# Fitting a minibinder to a Streptomyces DUF6884 protein

How does a small helical protein grip a surface that mixes positive charges, exposed backbone and nonpolar side chains? Polar groups that give up water need new partners, while nonpolar patches need a close fit. This site on a Streptomyces DUF6884 domain-containing protein poses both problems.

The target sequence: MSLFDVPAPTRTPRGPVVVIPCSGRKLDRPAEAGKIYTGPLHTHARRTADALTARGGTVLVLSALHGLLPLKKVIEPYDHTWKDPGSITTEELRDQASQMGLIGADVVLLTPGAYTRRALAVWSHAHTPLAHLGIGAQRGRLTALRTRPEEYSPAA

The starting 77-residue binder: GESEESEAAWQAWIEDIMKELEKSSVKKISKKALKKLAKKVLKELKKEGLKPSDEKEVEDMVEDAWEQFYEEPDDDQ

Predicted starting complex, target first:
């Protein structure tokens, strides 16, 4: 907790909040959000997120259906895209971030365009290292961040 | 390289991967959009210096491209 924050009875997280995308490919049974997604971009983003939070911080999955998911939240497999009715709204995402105490967090978005645009509505100053990159460059940037995580860690 | 036949074979392989992904999904893609997306992926593979022998990396990029197309396809796709 920073001395400049309004005092609260609960601790705020130290280190970055790193947001990663879900994937269409999932386990076929209920599982934690941190285990259920098996697609390649999710997997690459998760490895980088773990590196960025190695000295503290939080990893969240952004789901078009569920919004912000802590890694230990158990969910059922689902098939849902941002174009489908019932997708999480910006207002609902802001409510989730507020309930987690993360509105003012230092956020890194390891997400492709559709996810990034929705997350920026919640965190307009988030770092967006994958912005405007094609598929191959997204993977390369994730690898670069994973091998040099201090470039995006605010706690250093 | 300089061979249009080699490039066409590579694009056809990318298209085949996308057809296999479509078989396991309720999501469908038109033949025109599939060819267009495959051309985009081929350009990305070349920019990254990938070769047909990098099978896993190619397949992963194709899967990610296919999924991102359904999340927010380009109007030109």
């Amino acid at each position: 907790m920073s001395l400049f924050d309004v005092p609260a009875p609960t601790r705020t997280p130290r280190g970055p909040v790193v947001v990663i995308p879900c994937s269409g490919r999932k386990l076929d049974r209920p599982a934690e959000a941190g285990k259920i997604y098996t697609g390649p971009l999710h997997t690459h983003a998760r490895r980088t997120a773990d590196a960025l939070t190695a000295r503290g911080g939080t990893v969240l999955v952004l789901s078009a259906l569920h919004g912000l998911l802590p890694l230990k939240k158990v969910i059922e497999p689902y098939d849902h895209t941002w174009k489908d009715p019932g997708s999480i709204t910006t207002e609902e995402l802001r409510d989730q971030a507020s309930q987690m105490g993360l509105i003012g967090a230092d956020v890194v978005l390891l997400t492709p365009g559709a996810y990034t645009r929705r997350a920026l509505a919640v965190w307009s100053h988030a770092h967006t290292p994958l912005a405007h990159l094609g598929i191959g460059a997204q993977r390369g940037r994730l690898t670069a961040l994973r091998t040099r995580p201090e470039e995006y860690s605010p706690a250093a | 390289g300089e061979s249009e036949e080699s490039e066409a074979a590579w694009q056809a392989w990318i298209e085949d991967i996308m057809k296999e992904l479509e078989k396991s999904s309720v999501k469908k893609i038109s033949k025109k959009a599939l060819k267009k997306l495959a051309k985009k992926v081929l350009k990305e593979l070349k920019k990254e210096g990938l070769k047909p022998s990098d099978e896993k990396e190619v397949e992963d990029m194709v899967e990610d491209a296919w999924e991102q197309f359904y999340e927010e396809p380009d109007d030109d796709q």

Every structure and binding effect here is computed, not measured.

## Helix 3 and its supporting contacts

Start with Glu44→Asn/Asp60→Glu/Glu63→Asn/Asp64→Met. Binder Glu44 touches target Gly134, and the other three surround target Pro40, with Glu63 also pairing with target Arg25 and Asp64 hydrogen-bonding to the target's Leu41 backbone. Which binds more strongly, mutant or original?

The original, by a wide predicted margin. The mutant cannot be placed reliably, and no single swap can be blamed.

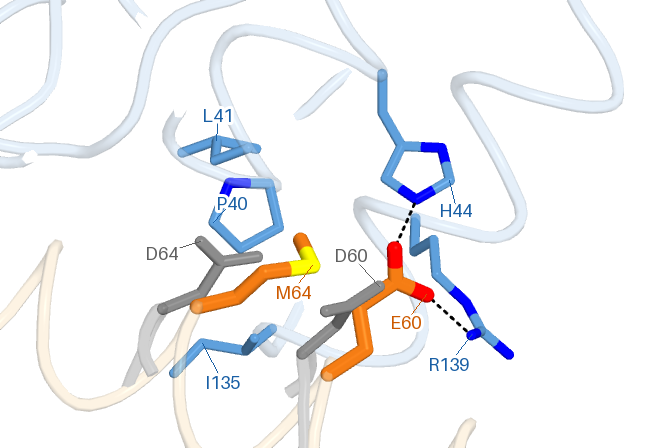
Asp64→Met and Asp60→Glu near target Pro40, Leu41 and Ile135, with old side chains gray, new ones orange and target residues blue. Throughout, dashed lines are the polar contacts of just the one model drawn; the description keeps to bonds found in a majority of the models.

What happens to complex formation with Glu63→Asp alone, shortening the partner of target Arg25?

It is predicted to be disfavored, and no dependable pose emerges. Since the charge is unchanged, reach may matter.

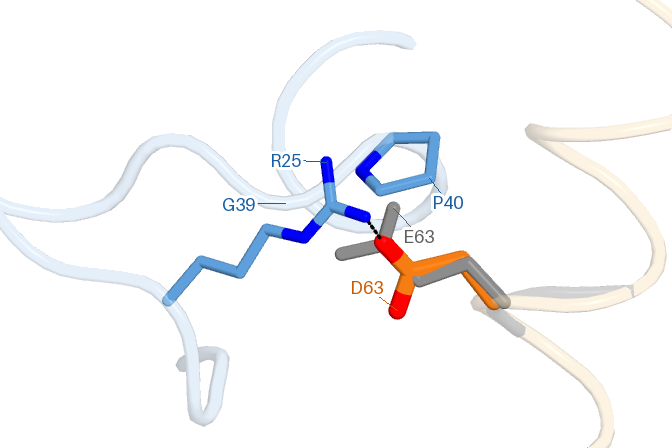
Glu63→Asp beside target Arg25 and Pro40.

Binder Gln68 lies against target Pro112 and Ile135 and hydrogen-bonds to Gln138. How does Gln68→Asp compare?

It probably underperforms. Aspartate keeps only the Ile135 contact, which binder Met61 loses. A short, charged group may fit poorly beside these nonpolar residues.

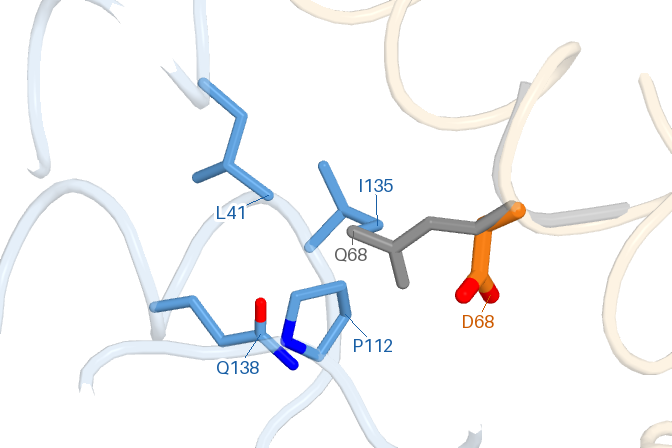
Gln68→Asp among target Pro112, Ile135 and Gln138.

Take Val26→Ile/Glu44→Ala/Met61→Val/Glu63→Gln. In order, the old residues graze target Asp79, touch Gly134, cover Ile135 and Gly136, and pair with Arg25. Any binding penalty?

Yes, a large one is predicted, with no trustworthy pose. Removing two acids may contribute, but their effects are not isolated.

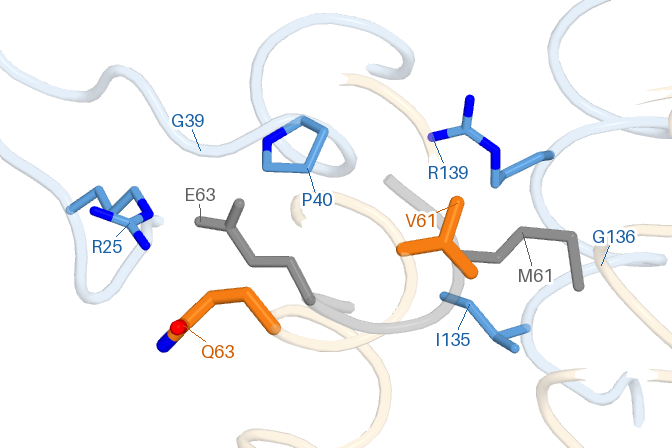
Met61→Val and Glu63→Gln near target Arg25, Pro40 and Ile135.

Does Glu48→Met/Gln68→Leu improve binding, replacing the residues that hydrogen-bond to the target's Ala137 backbone and Gln138?

No, predicted binding worsens. Both replacements preserve the packing but lose the hydrogen bonds, suggesting that nonpolar contact alone does not compensate.

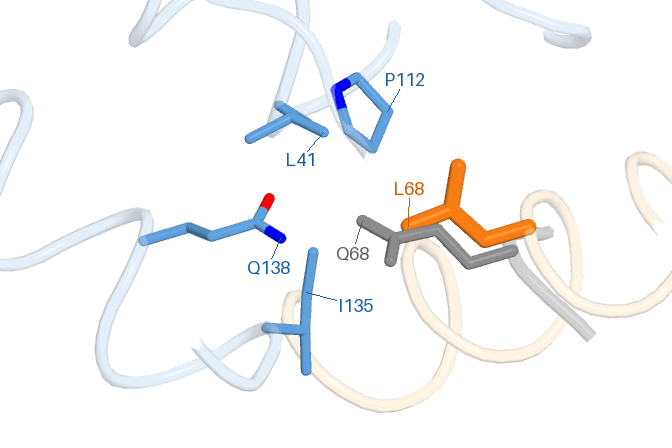
Gln68→Leu among target Pro112, Ile135 and Gln138.

In a binder loop, Lys27 forms a salt bridge with target Asp79. Does Lys27→Asn weaken the interaction?

No, the modelled interaction is essentially unaffected. Asparagine only brushes target Thr81, so the bridge seems dispensable. The swap is not kept.

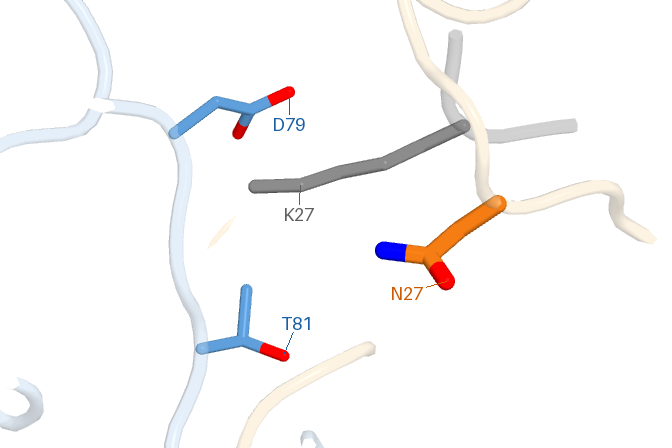
Lys27→Asn near target Asp79 and Thr81.

Met61→Val/Glu63→Trp changes the residues meeting target Ile135 and Arg25. Which binds more strongly, this mutant or the start?

The start is predicted to. Valine reaches target Ile135 and Arg139, while tryptophan rests on Arg25 and Pro40 without a salt bridge. Binder Glu71 also loses its hydrogen bond to target Tyr115. Either polar loss could matter.

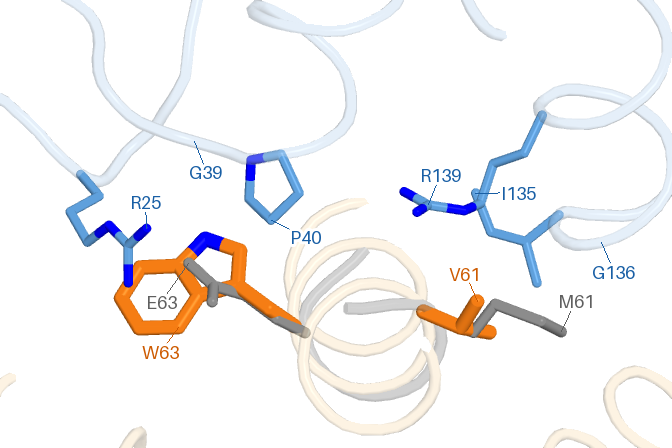
Glu63→Trp and Met61→Val near target Arg25, Pro40, Ile135 and Arg139.

On helix 2, binder Glu44 leans on target Gly134. What does Glu44→Gly do to complex formation?

It is predicted to disfavor it. Glycine makes no lasting contact, removes a negative charge and may loosen the helix.

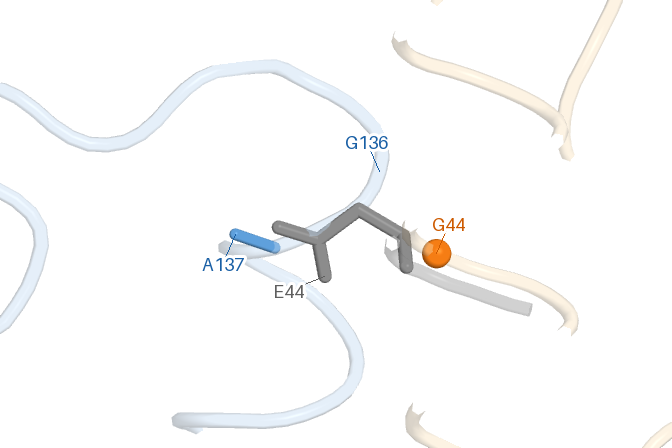
Glu44→Gly near target Gly136 and Ala137, with the old binder overlaid on the new pose.

## Around the target's Thr81–Asp84 loop

Binder Tyr70 only skims target Thr81 and Lys83. How does Tyr70→Leu fare?

It probably outperforms the start, and becomes the working design. Target Lys83 now hydrogen-bonds to the backbones of binder Leu70 and Glu72 and pairs with binder Asp74, although some nearby packing is lost. The smaller side chain may let the helix end settle against this loop.

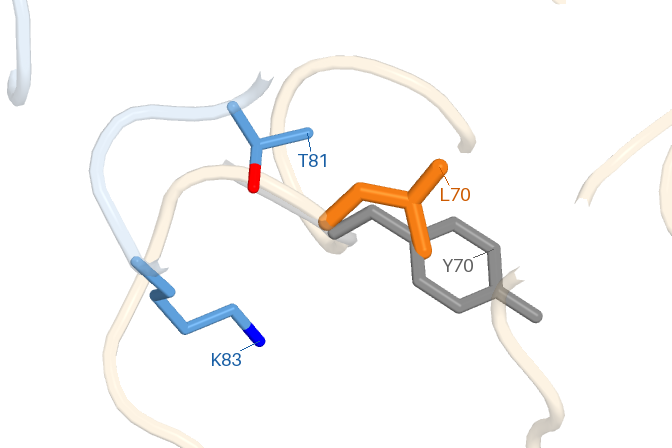
Tyr70→Leu beside target Thr81 and Lys83.

Consider Lys27→Tyr/Asp64→Met/Gln68→Trp/Glu71→Ile. The old residues make polar contacts with, respectively, target Asp84, Leu41, Gln138, and both Trp82 and Tyr115. Is there a penalty?

Yes, a large predicted one. All four replacements find packing, and Tyr27 hydrogen-bonds to target Asp84, but the other hydrogen bonds vanish. Covering polar groups without satisfying them is a plausible cost.

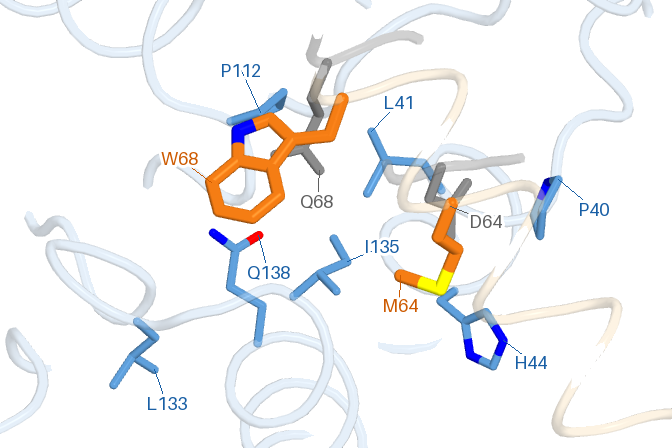
Asp64→Met and Gln68→Trp near target Leu41, His44, Ile135 and Gln138.

Binder Lys27 pairs with target Asp84, and binder Glu44 touches target Gly134 and Ile135. Does Lys27→Arg/Glu44→Asp bind better?

No, predicted binding stays about the same, and the working design stands. Arginine keeps the bridge and hydrogen-bonds to target Thr81, while aspartate bonds to the target's Ile135 backbone. Conserving both charges may explain the tolerance.

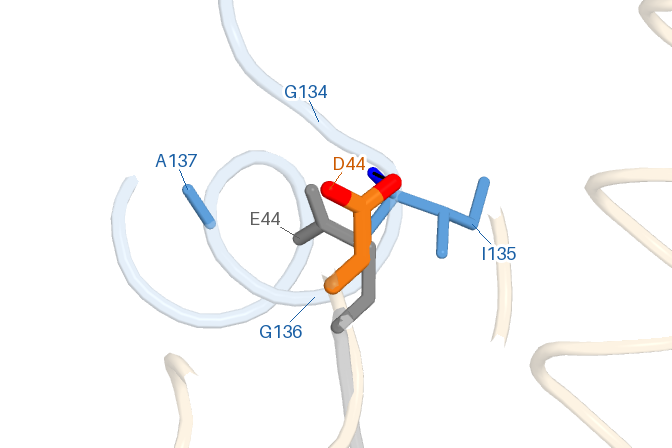
Glu44→Asp beside target Gly134 through Ala137.

Now take Glu2→Met/Lys27→Arg/Met61→Ile/Glu71→Asp. Binder Glu2 has no regular partner. The others meet, in order, target Asp84; Ile135, Gly136 and Arg139; and Thr81, Trp82 and Tyr115. Does the interaction weaken?

No, it is predicted to tighten, and all four swaps carry forward. Met2 stays unengaged, Arg27 adds a hydrogen bond to target Thr81, and Ile61 retains target Ile135 and Arg139. Asp71 holds the target's Trp82 backbone but releases Tyr115. These contacts do not clearly explain the gain.

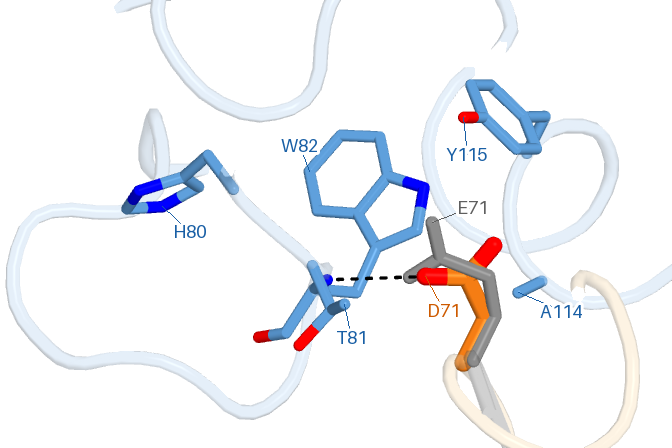
Glu71→Asp near target Thr81, Trp82 and Tyr115.

## Along helix 3 to its tail

Binder Asp60 touches target Pro40, while binder Glu72 pairs with target Arg117 and bonds to the Ala114 backbone. Which binds more strongly, Asp60→His/Glu72→Lys or the working design?

The prediction favors the working design. Histidine keeps the Pro40 contact, but lysine loses both of those partners. A positive charge near arginine is a likely liability.

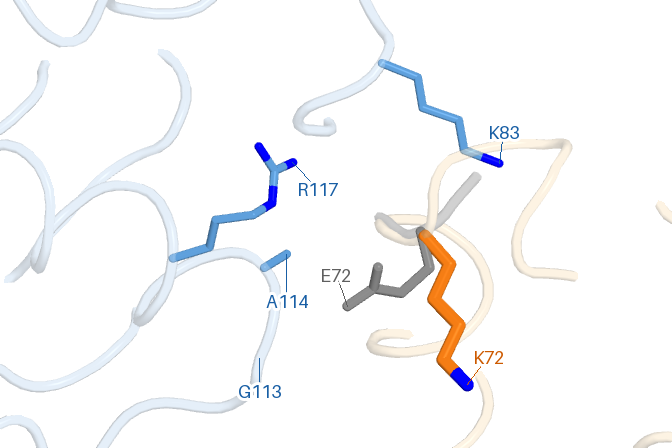
Glu72→Lys near target Lys83, Ala114 and Arg117.

How does Arg27→Lys/Ile61→Leu/Ala65→Ser/Glu72→Gln affect complex formation? The outgoing arginine holds target Thr81 and Asp84, isoleucine covers Ile135 and Arg139, alanine grazes Ile135, and glutamate engages Ala114 and Arg117.

Formation is predicted to be disfavored. These positions lose target Thr81, Arg139, Ala114 and Arg117. That again suggests a role for the acid at binder position 72, without isolating it.

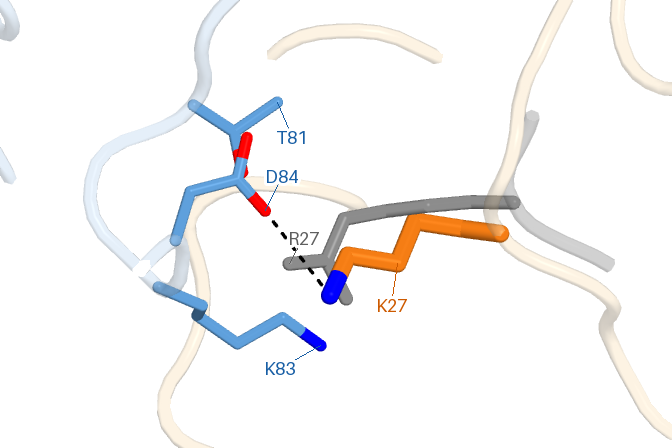
Arg27→Lys beside target Thr81, Lys83 and Asp84.

Binder Gln68 still meets target Pro112 and Gln138, and binder Pro73 brushes target Lys83 and Arg117. How does Gln68→Glu/Pro73→Gly compare?

It probably outperforms the working design, and replaces it. Yet glutamate only grazes target Ile135, and glycine target Lys83, so contacts offer little explanation. Extra negative charge near a basic surface, or a freer tail, might help.

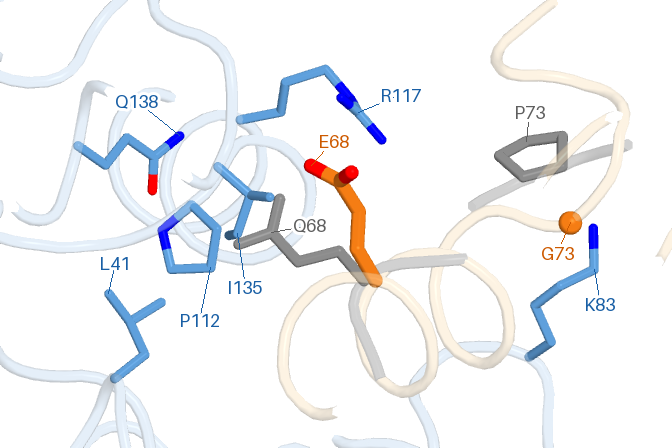
Gln68→Glu and Pro73→Gly near target Lys83, Arg117, Ile135 and Gln138.

## Backbone contacts across both helices

Consider Glu44→Asp/Glu48→Arg/Asp64→Val/Glu67→Gln. The first two acids line target Gly134 through Ala137, the third holds target Leu41 and Arg139, and the fourth bonds to the target's Gly24 backbone. Any penalty?

Yes, a large one is predicted, and the pose is uncertain. Removing three acids while adding arginine probably erodes attraction to this basic site.

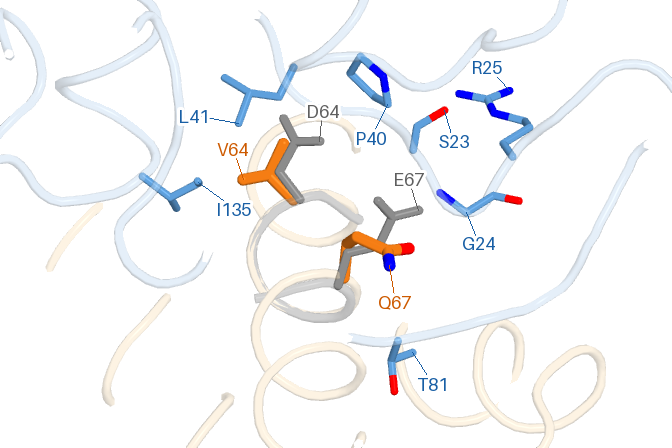
Asp64→Val and Glu67→Gln near target Gly24, Pro40 and Leu41, with the mutant overlaid on the earlier pose.

Does Arg27→Lys/Ala65→Val/Leu70→Lys/Asp71→Glu bind better? Currently, arginine bridges target Asp79 and Asp84, alanine grazes Ile135, leucine rests on Thr81, and aspartate holds Trp82.

No, predicted binding falls. Valine packs against target Ile135 and glutamate regains Tyr115, but binder Lys27 disengages and Lys70 scarcely reaches target Thr81. Those losses may outweigh the gains.

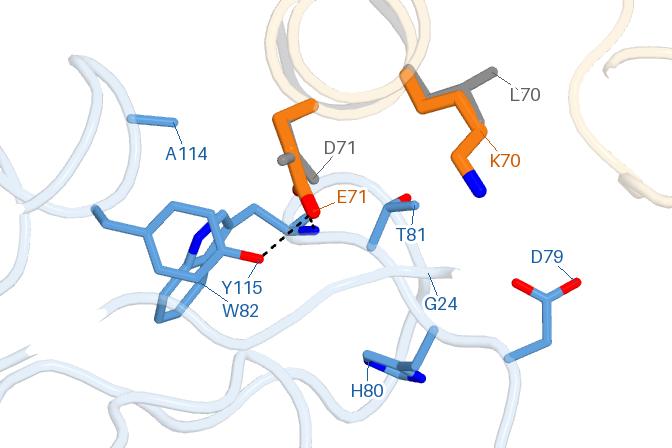
Asp71→Glu and Leu70→Lys near target Thr81, Trp82 and Tyr115.

Binder Trp13 has no consistent target contact, whereas Glu44 bonds to the backbone of target Ile135 and Gly136. Does Trp13→Glu/Glu44→Asp weaken the interaction?

No, it is predicted to be essentially unaffected, and the pair is not kept. Neither new residue holds a steady contact, suggesting those backbone bonds are dispensable.

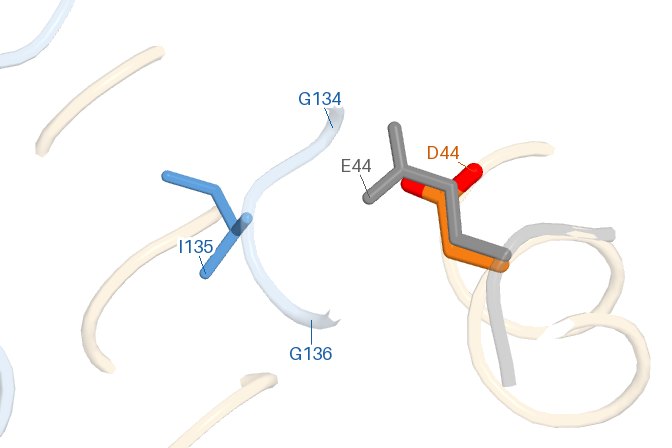
Glu44→Asp near target Gly134, Ile135 and Gly136.

Glu44→Asp/Ala65→Ser changes that same backbone partner and the alanine skimming target Ile135. Which binds more strongly, mutant or working design?

Neither: they look equivalent in the prediction, so the working design stays. Aspartate preserves the backbone bonds here, and serine remains peripheral, which may explain the tie.

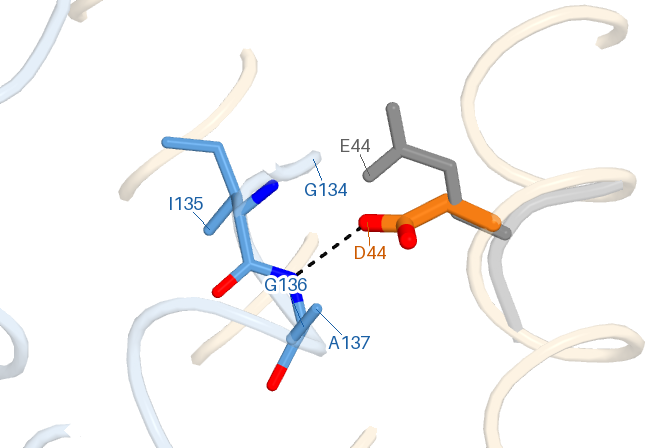
Glu44→Asp alongside target Gly134 through Ala137.

## The whole interface

The best design carries Glu2→Met/Lys27→Arg/Met61→Ile/Gln68→Glu/Tyr70→Leu/Glu71→Asp/Pro73→Gly. It is predicted to bind far better than the start, with a confidently modelled interface.

Its sequence: GMSEESEAAWQAWIEDIMKELEKSSVRKISKKALKKLAKKVLKELKKEGLKPSDEKEVEDIVEDAWEEFLDEGDDDQ

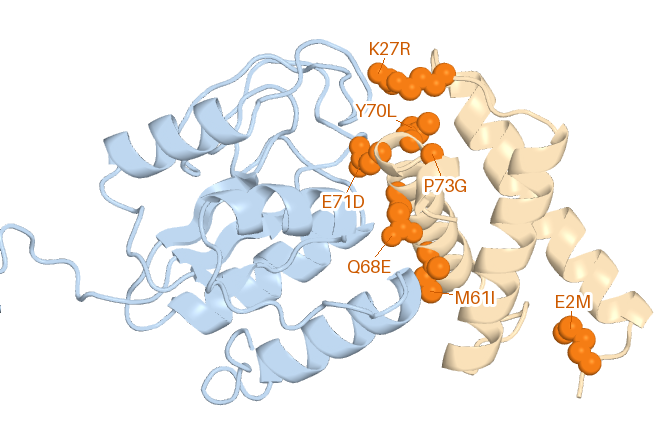
The final complex, with the target pale blue, the binder pale orange and changed side chains as orange spheres.

So what does this target want? The predictions favor an acidic face on helix 3. Binder Glu63 pairs with target Arg25, Asp60 and Asp64 with target Arg139, and Glu72 with target Arg117. Binder Asp64, Glu67 and Asp71 hold the target backbone at Leu41, Gly24 and Trp82. Length seems to matter too, since aspartate fares poorly at binder positions 63 and 68.

Around these acids, the predictions favor leucine at binder position 70, the only gain traced to a single swap. Binder Arg27 beside the target's loop aspartates, nonpolar Ile61, acidic Glu68 and flexible Gly73 are supported only in combination. Position 44 accepts either acid but does worse with glycine. The predictions argue against trading the binder's acidic contacts for nonpolar or positive side chains, even when the replacements pack well.